Engineer: An aspartate sits between helical stretches, beside a hydrophobic patch and a strand, in this Halobacterial output domain-containing protein from Halorubrum.

The target sequence is: MKEANQNISNHVAKETPEVRATYDWDSTPPSTGVVEVVSSATGREPLALPQLYGAIDSDALDTLFRSSTVETSLTFAFADCEVTVTGDGEVVAKLDSDLDSGR

The starting 92-residue minibinder is: SEAEARVERFLALLREGPTSERERRLAERAIRRVEESVGRSPEARARLARRYLLELVAPRLERRARGGVRITFPEVDPEDEPRLAEFERLLQ

Co-folded model of the target and the binder:
Amino acid sequence: MKEANQNISNHVAKETPEVRATYDWDSTPPSTGVVEVVSSATGREPLALPQLYGAIDSDALDTLFRSSTVETSLTFAFADCEVTVTGDGEVVAKLDSDLDSGR
Amino acid sequence: SEAEARVERFLALLREGPTSERERRLAERAIRRVEESVGRSPEARARLARRYLLELVAPRLERRARGGVRITFPEVDPEDEPRLAEFERLLQ
Repeated sequence: MKEANQNISNHVAKETPEVRATYDWDSTPPSTGVVEVVSSATGREPLALPQLYGAIDSDALDTLFRSSTVETSLTFAFADCEVTVTGDGEVVAKLDSDLDSGR
Repeated sequence: SEAEARVERFLALLREGPTSERERRLAERAIRRVEESVGRSPEARARLARRYLLELVAPRLERRARGGVRITFPEVDPEDEPRLAEFERLLQ
């Protein structure tokens, strides 16, 4: 594993846009949370995003987290983001532009 | 109890989740395994039912996702390992 050692004194630190939000999966479908957080991370309106069902089985996504615990998580690619959904209600979206800069 | 309600919720999801006859048969087997565990605490039964549900839906997530998915599963009670190993073989 190479946790790019970003403590090197002559490196320029880069900020990766990362947006996170917390939801109650009993009240909000995980698919809704994903669209909202990715919209925020990319600065795109929800209607300007690709359809979520093209990137992941949204019924399976919703089923997974209706049954979940804190220990369950899912990471997948959507709309130029790496998206992580957790059983405790968190959605995190991180723009993929980090992938070509190395860390 | 909340745990008993979770067991019933997970069993309902196992009944409604299958999209094929094969998935329905696997879900029915999972339901029977949970029902056979009535001597265990509701919390243990809920963990077992939840794990079956995750195992049943994970292949759909993996098939659909472009670029792959990473799924972290919850911890498994040691006494359930044989049941889950059996189920995983049937999923293959």

Analyst: All structures and binding outcomes here are computer predictions, not measurements. The binder's third helix lies along target I56, D57, A60, T63 and L64, while its strand pairs with target S73 and T75.

Engineer: Categorise R60E with E75D: affinity-enhancing, affinity-reducing or affinity-neutral.

Analyst: Strongly affinity-reducing, by prediction. Binder R60, in the third helix, forms a salt bridge with target D57, and the backbone of binder loop residue E75 hydrogen-bonds to target E71. The variant has no reliable docking position. Repulsion from D57 is plausible, but either replacement could be responsible.

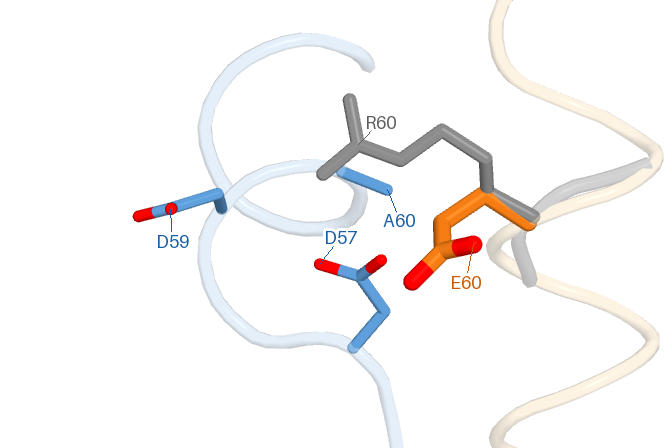
R60E is overlaid on the earlier pose near target D57, D59 and A60, with the old side chain gray, the new orange and the target blue. Dashes in these pictures mark polar contacts in a single prediction; some don't hold up in repeat predictions, and the text doesn't count them.

Engineer: Is L54Q with V57A a gain-of-binding variant?

Analyst: No, predicted binding falls sharply. In the third helix, binder L54 rests against target L64, and binder V57 against target T63. Making one polar and shrinking the other probably weakens this hydrophobic seam, and no convincing complex forms.

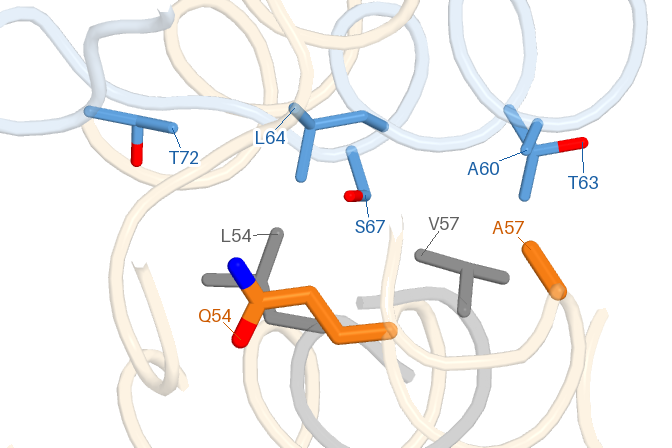
L54Q and V57A are superimposed on the earlier pose beside target A60, T63 and L64.

Engineer: Is V69L favourable for binding?

Analyst: It is predicted to be neutral. Binder loop residue V69 touches target L74, and leucine also reaches target F76. Binder R50 gains a hydrogen bond to target T69, yet these additions bring no clear benefit.

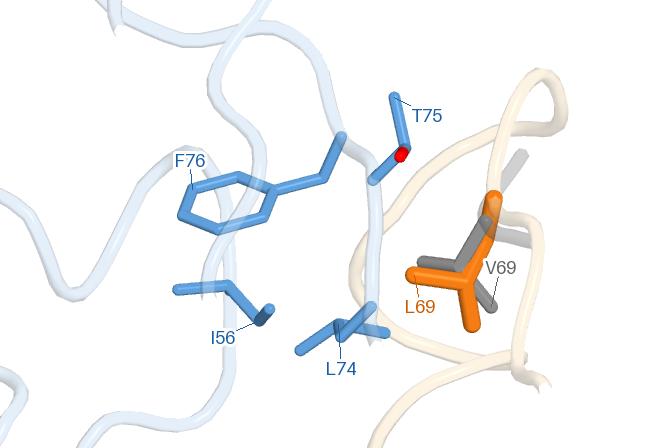
V69L appears with target I56, L74 and F76.

Engineer: What's the binding outcome of V69F with E75L?

Analyst: A large predicted reduction. The original loop residues meet target L74 and E71 respectively, whereas the variant cannot be placed with confidence. Phenylalanine may crowd the strand, though its effect is inseparable from that of E75L.

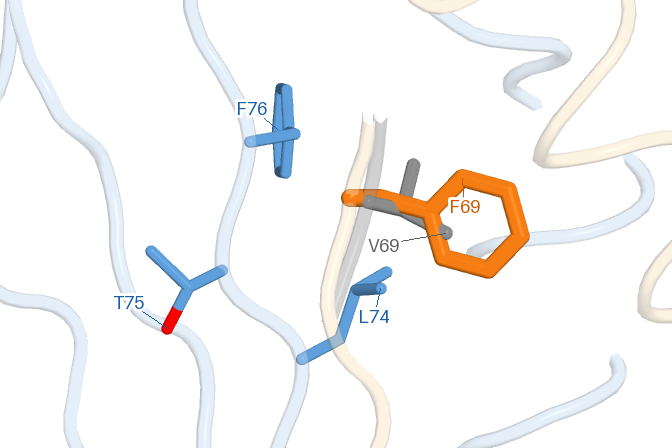
V69F is shown with target L74, T75 and F76.

Engineer: How would you categorise R9W?

Analyst: Strongly affinity-reducing in the model. From the first helix, binder R9 makes a salt bridge with target D26 and a hydrogen bond to the backbone of target R66. Tryptophan is bulky and uncharged, which may explain why no dependable arrangement emerges.

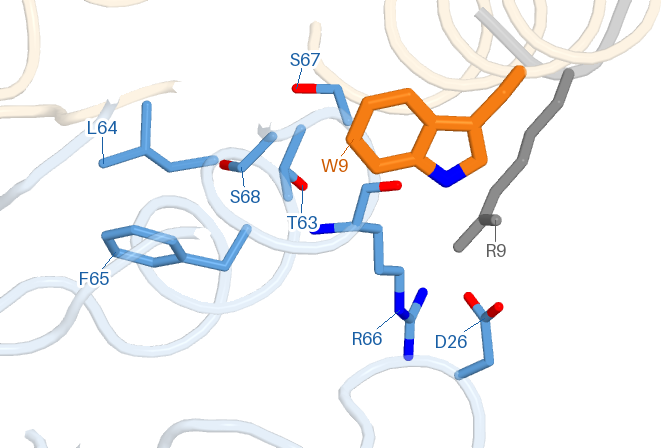
R9W is laid onto the earlier pose near target D26, R66 and S67.

Engineer: Does R9D with V69I gain binding?

Analyst: No, it is expected to lose heavily, and its placement is uncertain. Aspartate would put a like charge near target D26, arginine's former partner. Isoleucine might also disturb the binder loop's fit against target L74.

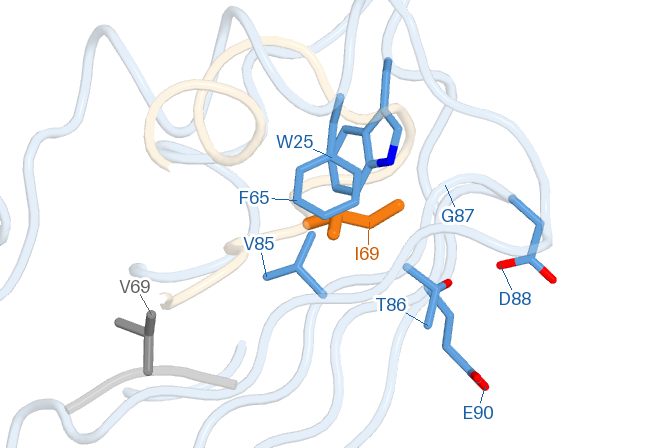
V69I is overlaid on the earlier pose, with target W25, F65 and V85 among the residues drawn.

Engineer: Is R64Y a favourable change?

Analyst: Neither favourable nor harmful, as modelled. Tyrosine keeps this third-helix position against target I56 and D57 but gives up a hydrogen bond to the backbone of target Y53. New binder packing against target A60 and L74 may offset contacts lost with target E71 and E82.

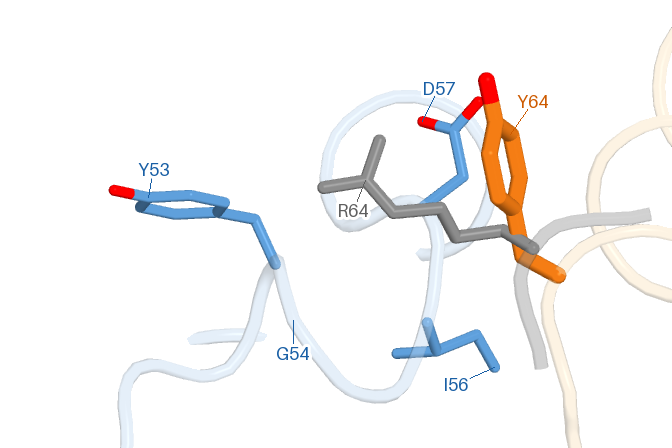
R64Y appears beside target Y53, I56 and D57.

Engineer: What does L61M do to binding?

Analyst: No meaningful shift is predicted. This third-helix position still touches target I56 and A60, trading target L61 for L64 and L74. The patch seems to accept another flexible hydrophobic side chain.

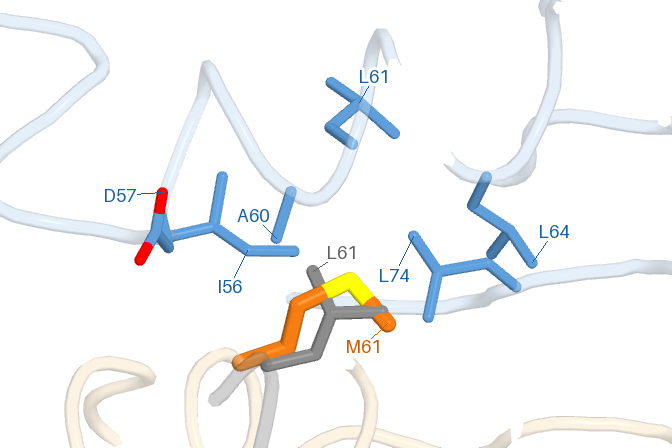
L61M is shown among target I56, A60, L61, L64 and L74.

Engineer: Categorise L54P with R64L.

Analyst: Strongly affinity-reducing, as computed, so the starting design remains the current lead. Binder L54 normally meets target L64, and binder R64 meets target Y53, I56 and D57, but the variant finds no credible placement. Proline probably distorts the third helix, though R64L may contribute.

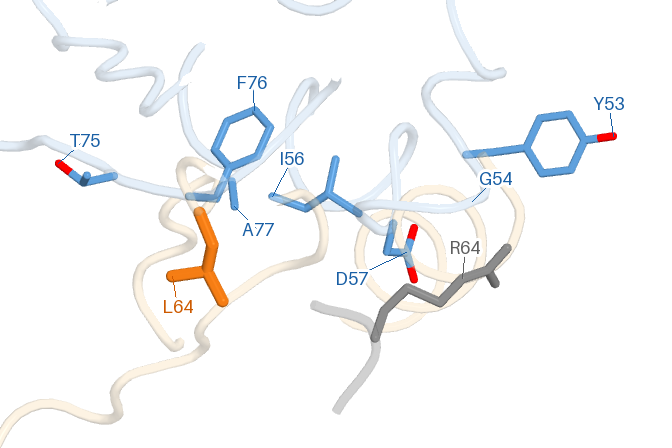
R64L is laid onto the earlier pose near target Y53, I56 and D57.

Engineer: Should G17F count as a gain-of-binding variant?

Analyst: Yes, the predicted gain is large, and it becomes the current lead. Binder G17, in the first helix, has no lasting contact with the target. Phenylalanine reaches target A60 and T63, and binder V57 now meets A60 too. Covering more of the target helix probably explains the gain.

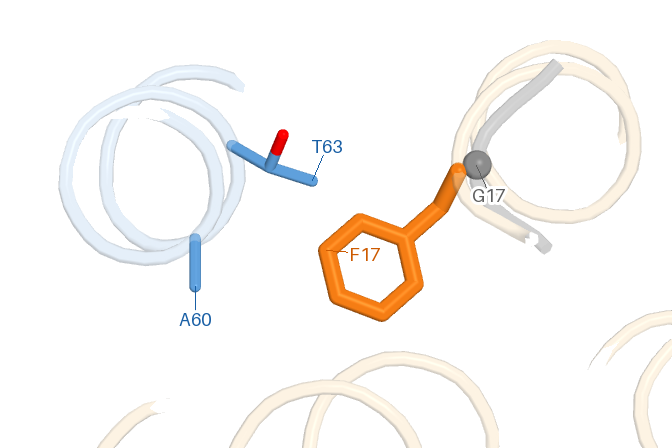
G17F appears with target A60 and T63.

Engineer: Is R70T favourable?

Analyst: It is neutral, as modelled. This binder strand position stops packing against target T75 but keeps its backbone hydrogen bond there, suggesting that strand pairing matters more than the side chain.

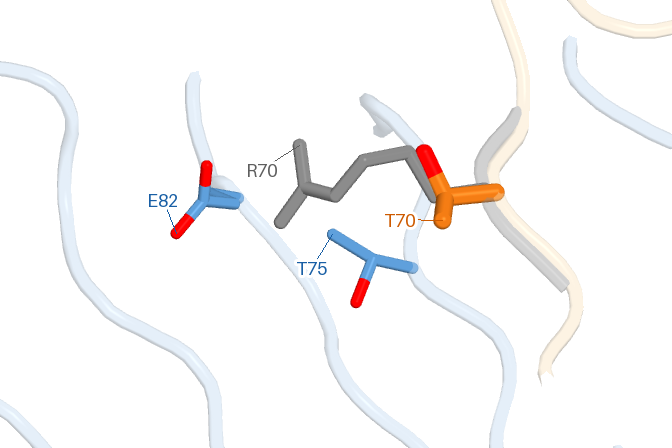
R70T is drawn with target T75 and E82.

Engineer: What's the binding outcome of V57P with R66P?

Analyst: A large predicted reduction, with no trustworthy bound arrangement. In the current lead, binder V57 nestles against target A60, T63 and L64, while binder loop residue R66 only grazes target A55. Proline lacks a backbone amide hydrogen, so V57P probably disrupts the third helix.

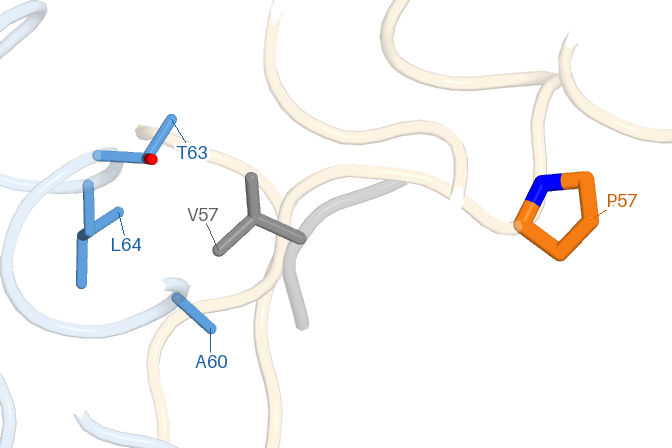
V57P is superimposed on the earlier pose beside target A60, T63 and L64.

Engineer: Which category fits F17L with R66P?

Analyst: Affinity-enhancing, by prediction, and both replacements enter the current lead. Binder L17 keeps target T63 but releases A60, while binder P66 settles against target A55. Other contacts shift, with binder L53 gaining target L64 and binder F10 leaving target S67. Neither replacement earns sole credit, but proline's acceptance in this loop points to V57P as the previous variant's problem.

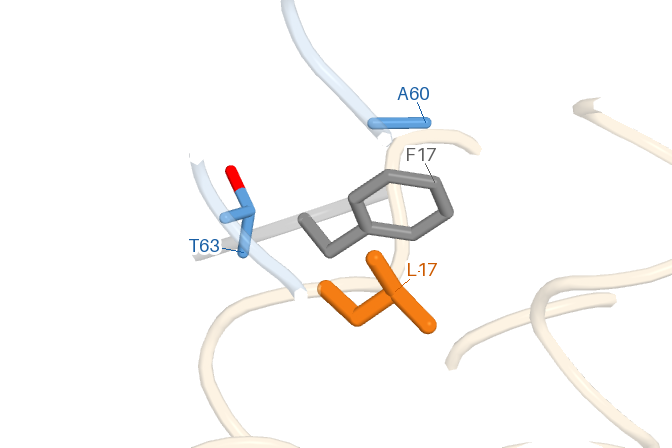
F17L is shown with target A60 and T63.

Engineer: Does P59K with F73L gain binding?

Analyst: Yes, predicted binding improves, so both are carried forward. Binder position 59 makes no consistent contact with the target before or after, and loop position 73 goes from none to brushing target L64 and T72. Binder F10, R50 and L54 gain contacts with target S67. Removing proline may help the third helix settle, although the replacements' effects cannot be separated.

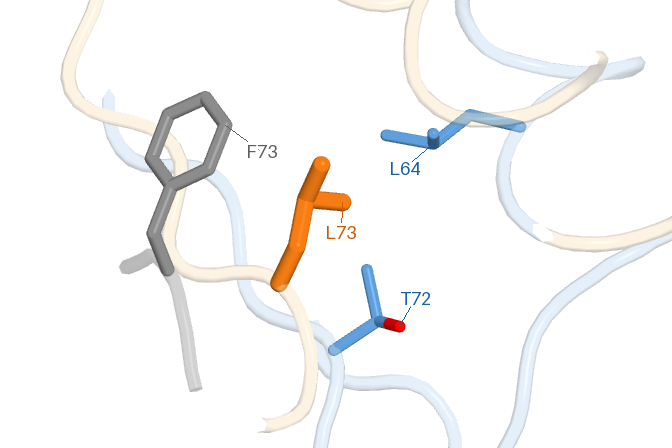
F73L appears near target L64 and T72.

Engineer: Would R64E with R70A be favourable?

Analyst: The prediction is neutral. Binder A70 preserves backbone pairing with target T75. Binder position 64 exchanges a salt bridge with target D57 for a nearby like charge, and the contacts do not explain why that is tolerated.

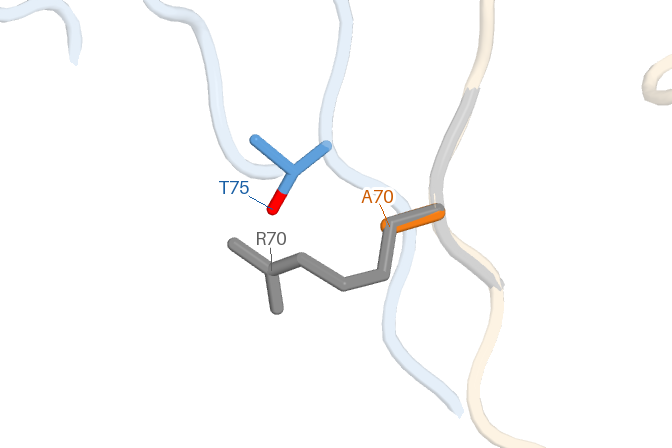
R70A is drawn beside target T75.

Engineer: What happens to binding with E75N?

Analyst: No meaningful shift is expected. Either residue in this binder loop only skims target E71, so removing the charge probably matters little. Added contacts elsewhere, with target L64 and S73, make no evident difference.

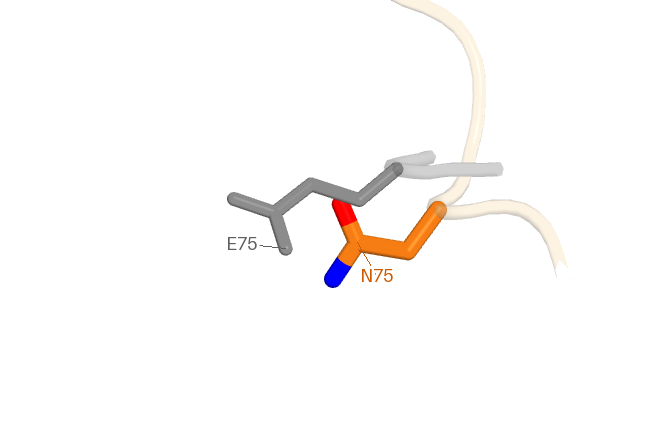
E75N is shown with no target residue close enough to draw.

Engineer: Categorise L54G with R64K.

Analyst: Affinity-reducing, as computed. In the current lead, binder L54 lies against target S67 and S68, whereas glycine only brushes target L64. Binder K64 still touches target D57, without the salt bridge. Since position 64 tolerates tyrosine and glutamate, lost packing and a looser helix from glycine seem the likelier causes.

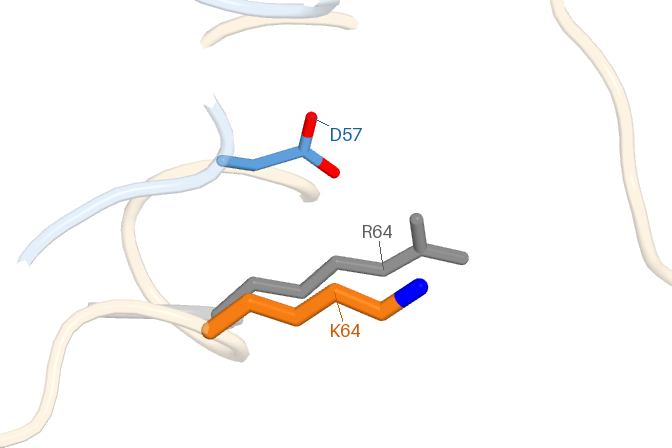
R64K appears beside target D57.

Engineer: Is L13F with I71R a gain-of-binding variant?

Analyst: No, it is predicted to lose binding. Binder position 13, in the first helix, grazes target S67 either way. Binder strand residue I71 fits against target L74, but arginine makes only glancing contact with S73 and L74. Losing that hydrophobic fit is a plausible cause, though L13F may contribute.

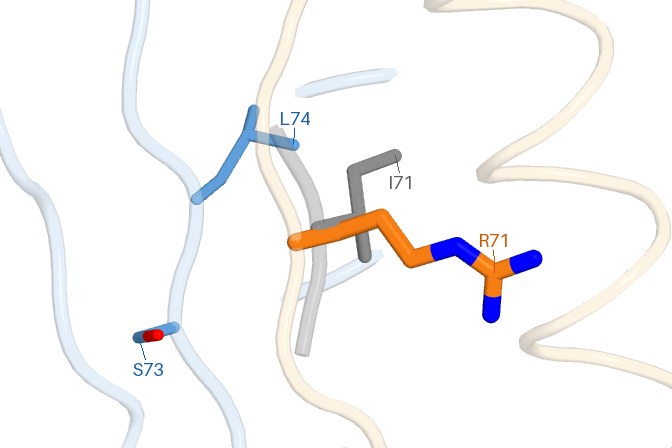
I71R is shown with target S73 and L74.

Engineer: Is L54R with I71K favourable for binding?

Analyst: No, predicted binding drops steeply. Binder R54 moves from target S67 and S68 to target L64 and T72, hydrogen-bonding to the latter, while binder K71 scarcely reaches target L74. Placing charges at these hydrophobic positions probably costs more than the new contacts return.

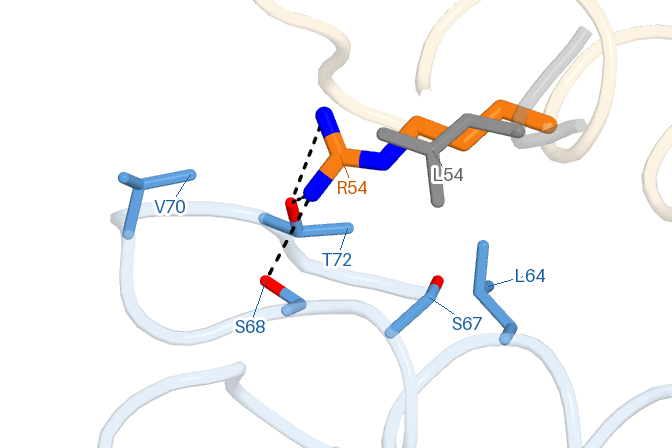
L54R appears among target L64, S67, S68 and T72.

Engineer: Which design ranks best overall?

Analyst: The variant carrying G17L, P59K, R66P and F73L relative to the start. Its predicted binding is far better, and its interface is modelled with confidence.

Its sequence is: SEAEARVERFLALLRELPTSERERRLAERAIRRVEESVGRSPEARARLARRYLLELVAKRLERRAPGGVRITLPEVDPEDEPRLAEFERLLQ

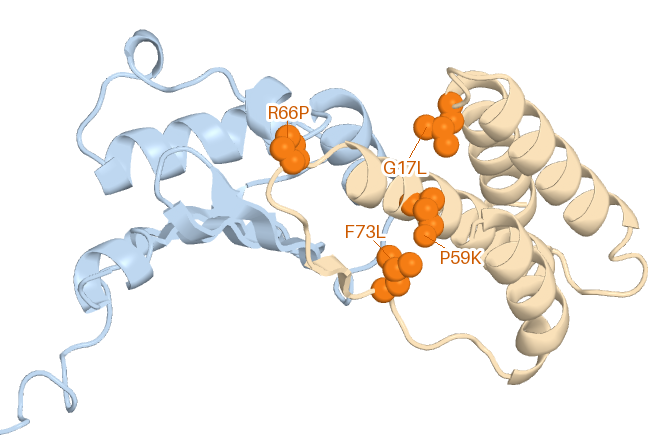
The whole final complex shows the target in pale blue, the binder in pale orange and the side chains that differ from the start as orange spheres.

Engineer: What does this target want from a binder?

Analyst: The predictions favour hydrophobic side chains at binder 54, 57 and 61, covering the target from I56 to S68, and leucine or phenylalanine at binder 17 near target T63. They favour valine or leucine at binder 69 and isoleucine at 71 against target L74, with the backbones of binder 70 and 72 paired to target T75 and S73. Binder F10 and R50 meet target S67, and binder P66 meets target A55.

Binder R9 appears worth keeping, as does R60, less certainly, while positions 64 and 70 accept several side chains. The predictions argue against proline or glycine in the third helix and against charge at binder 54 or 71, although those cautions rest on paired replacements.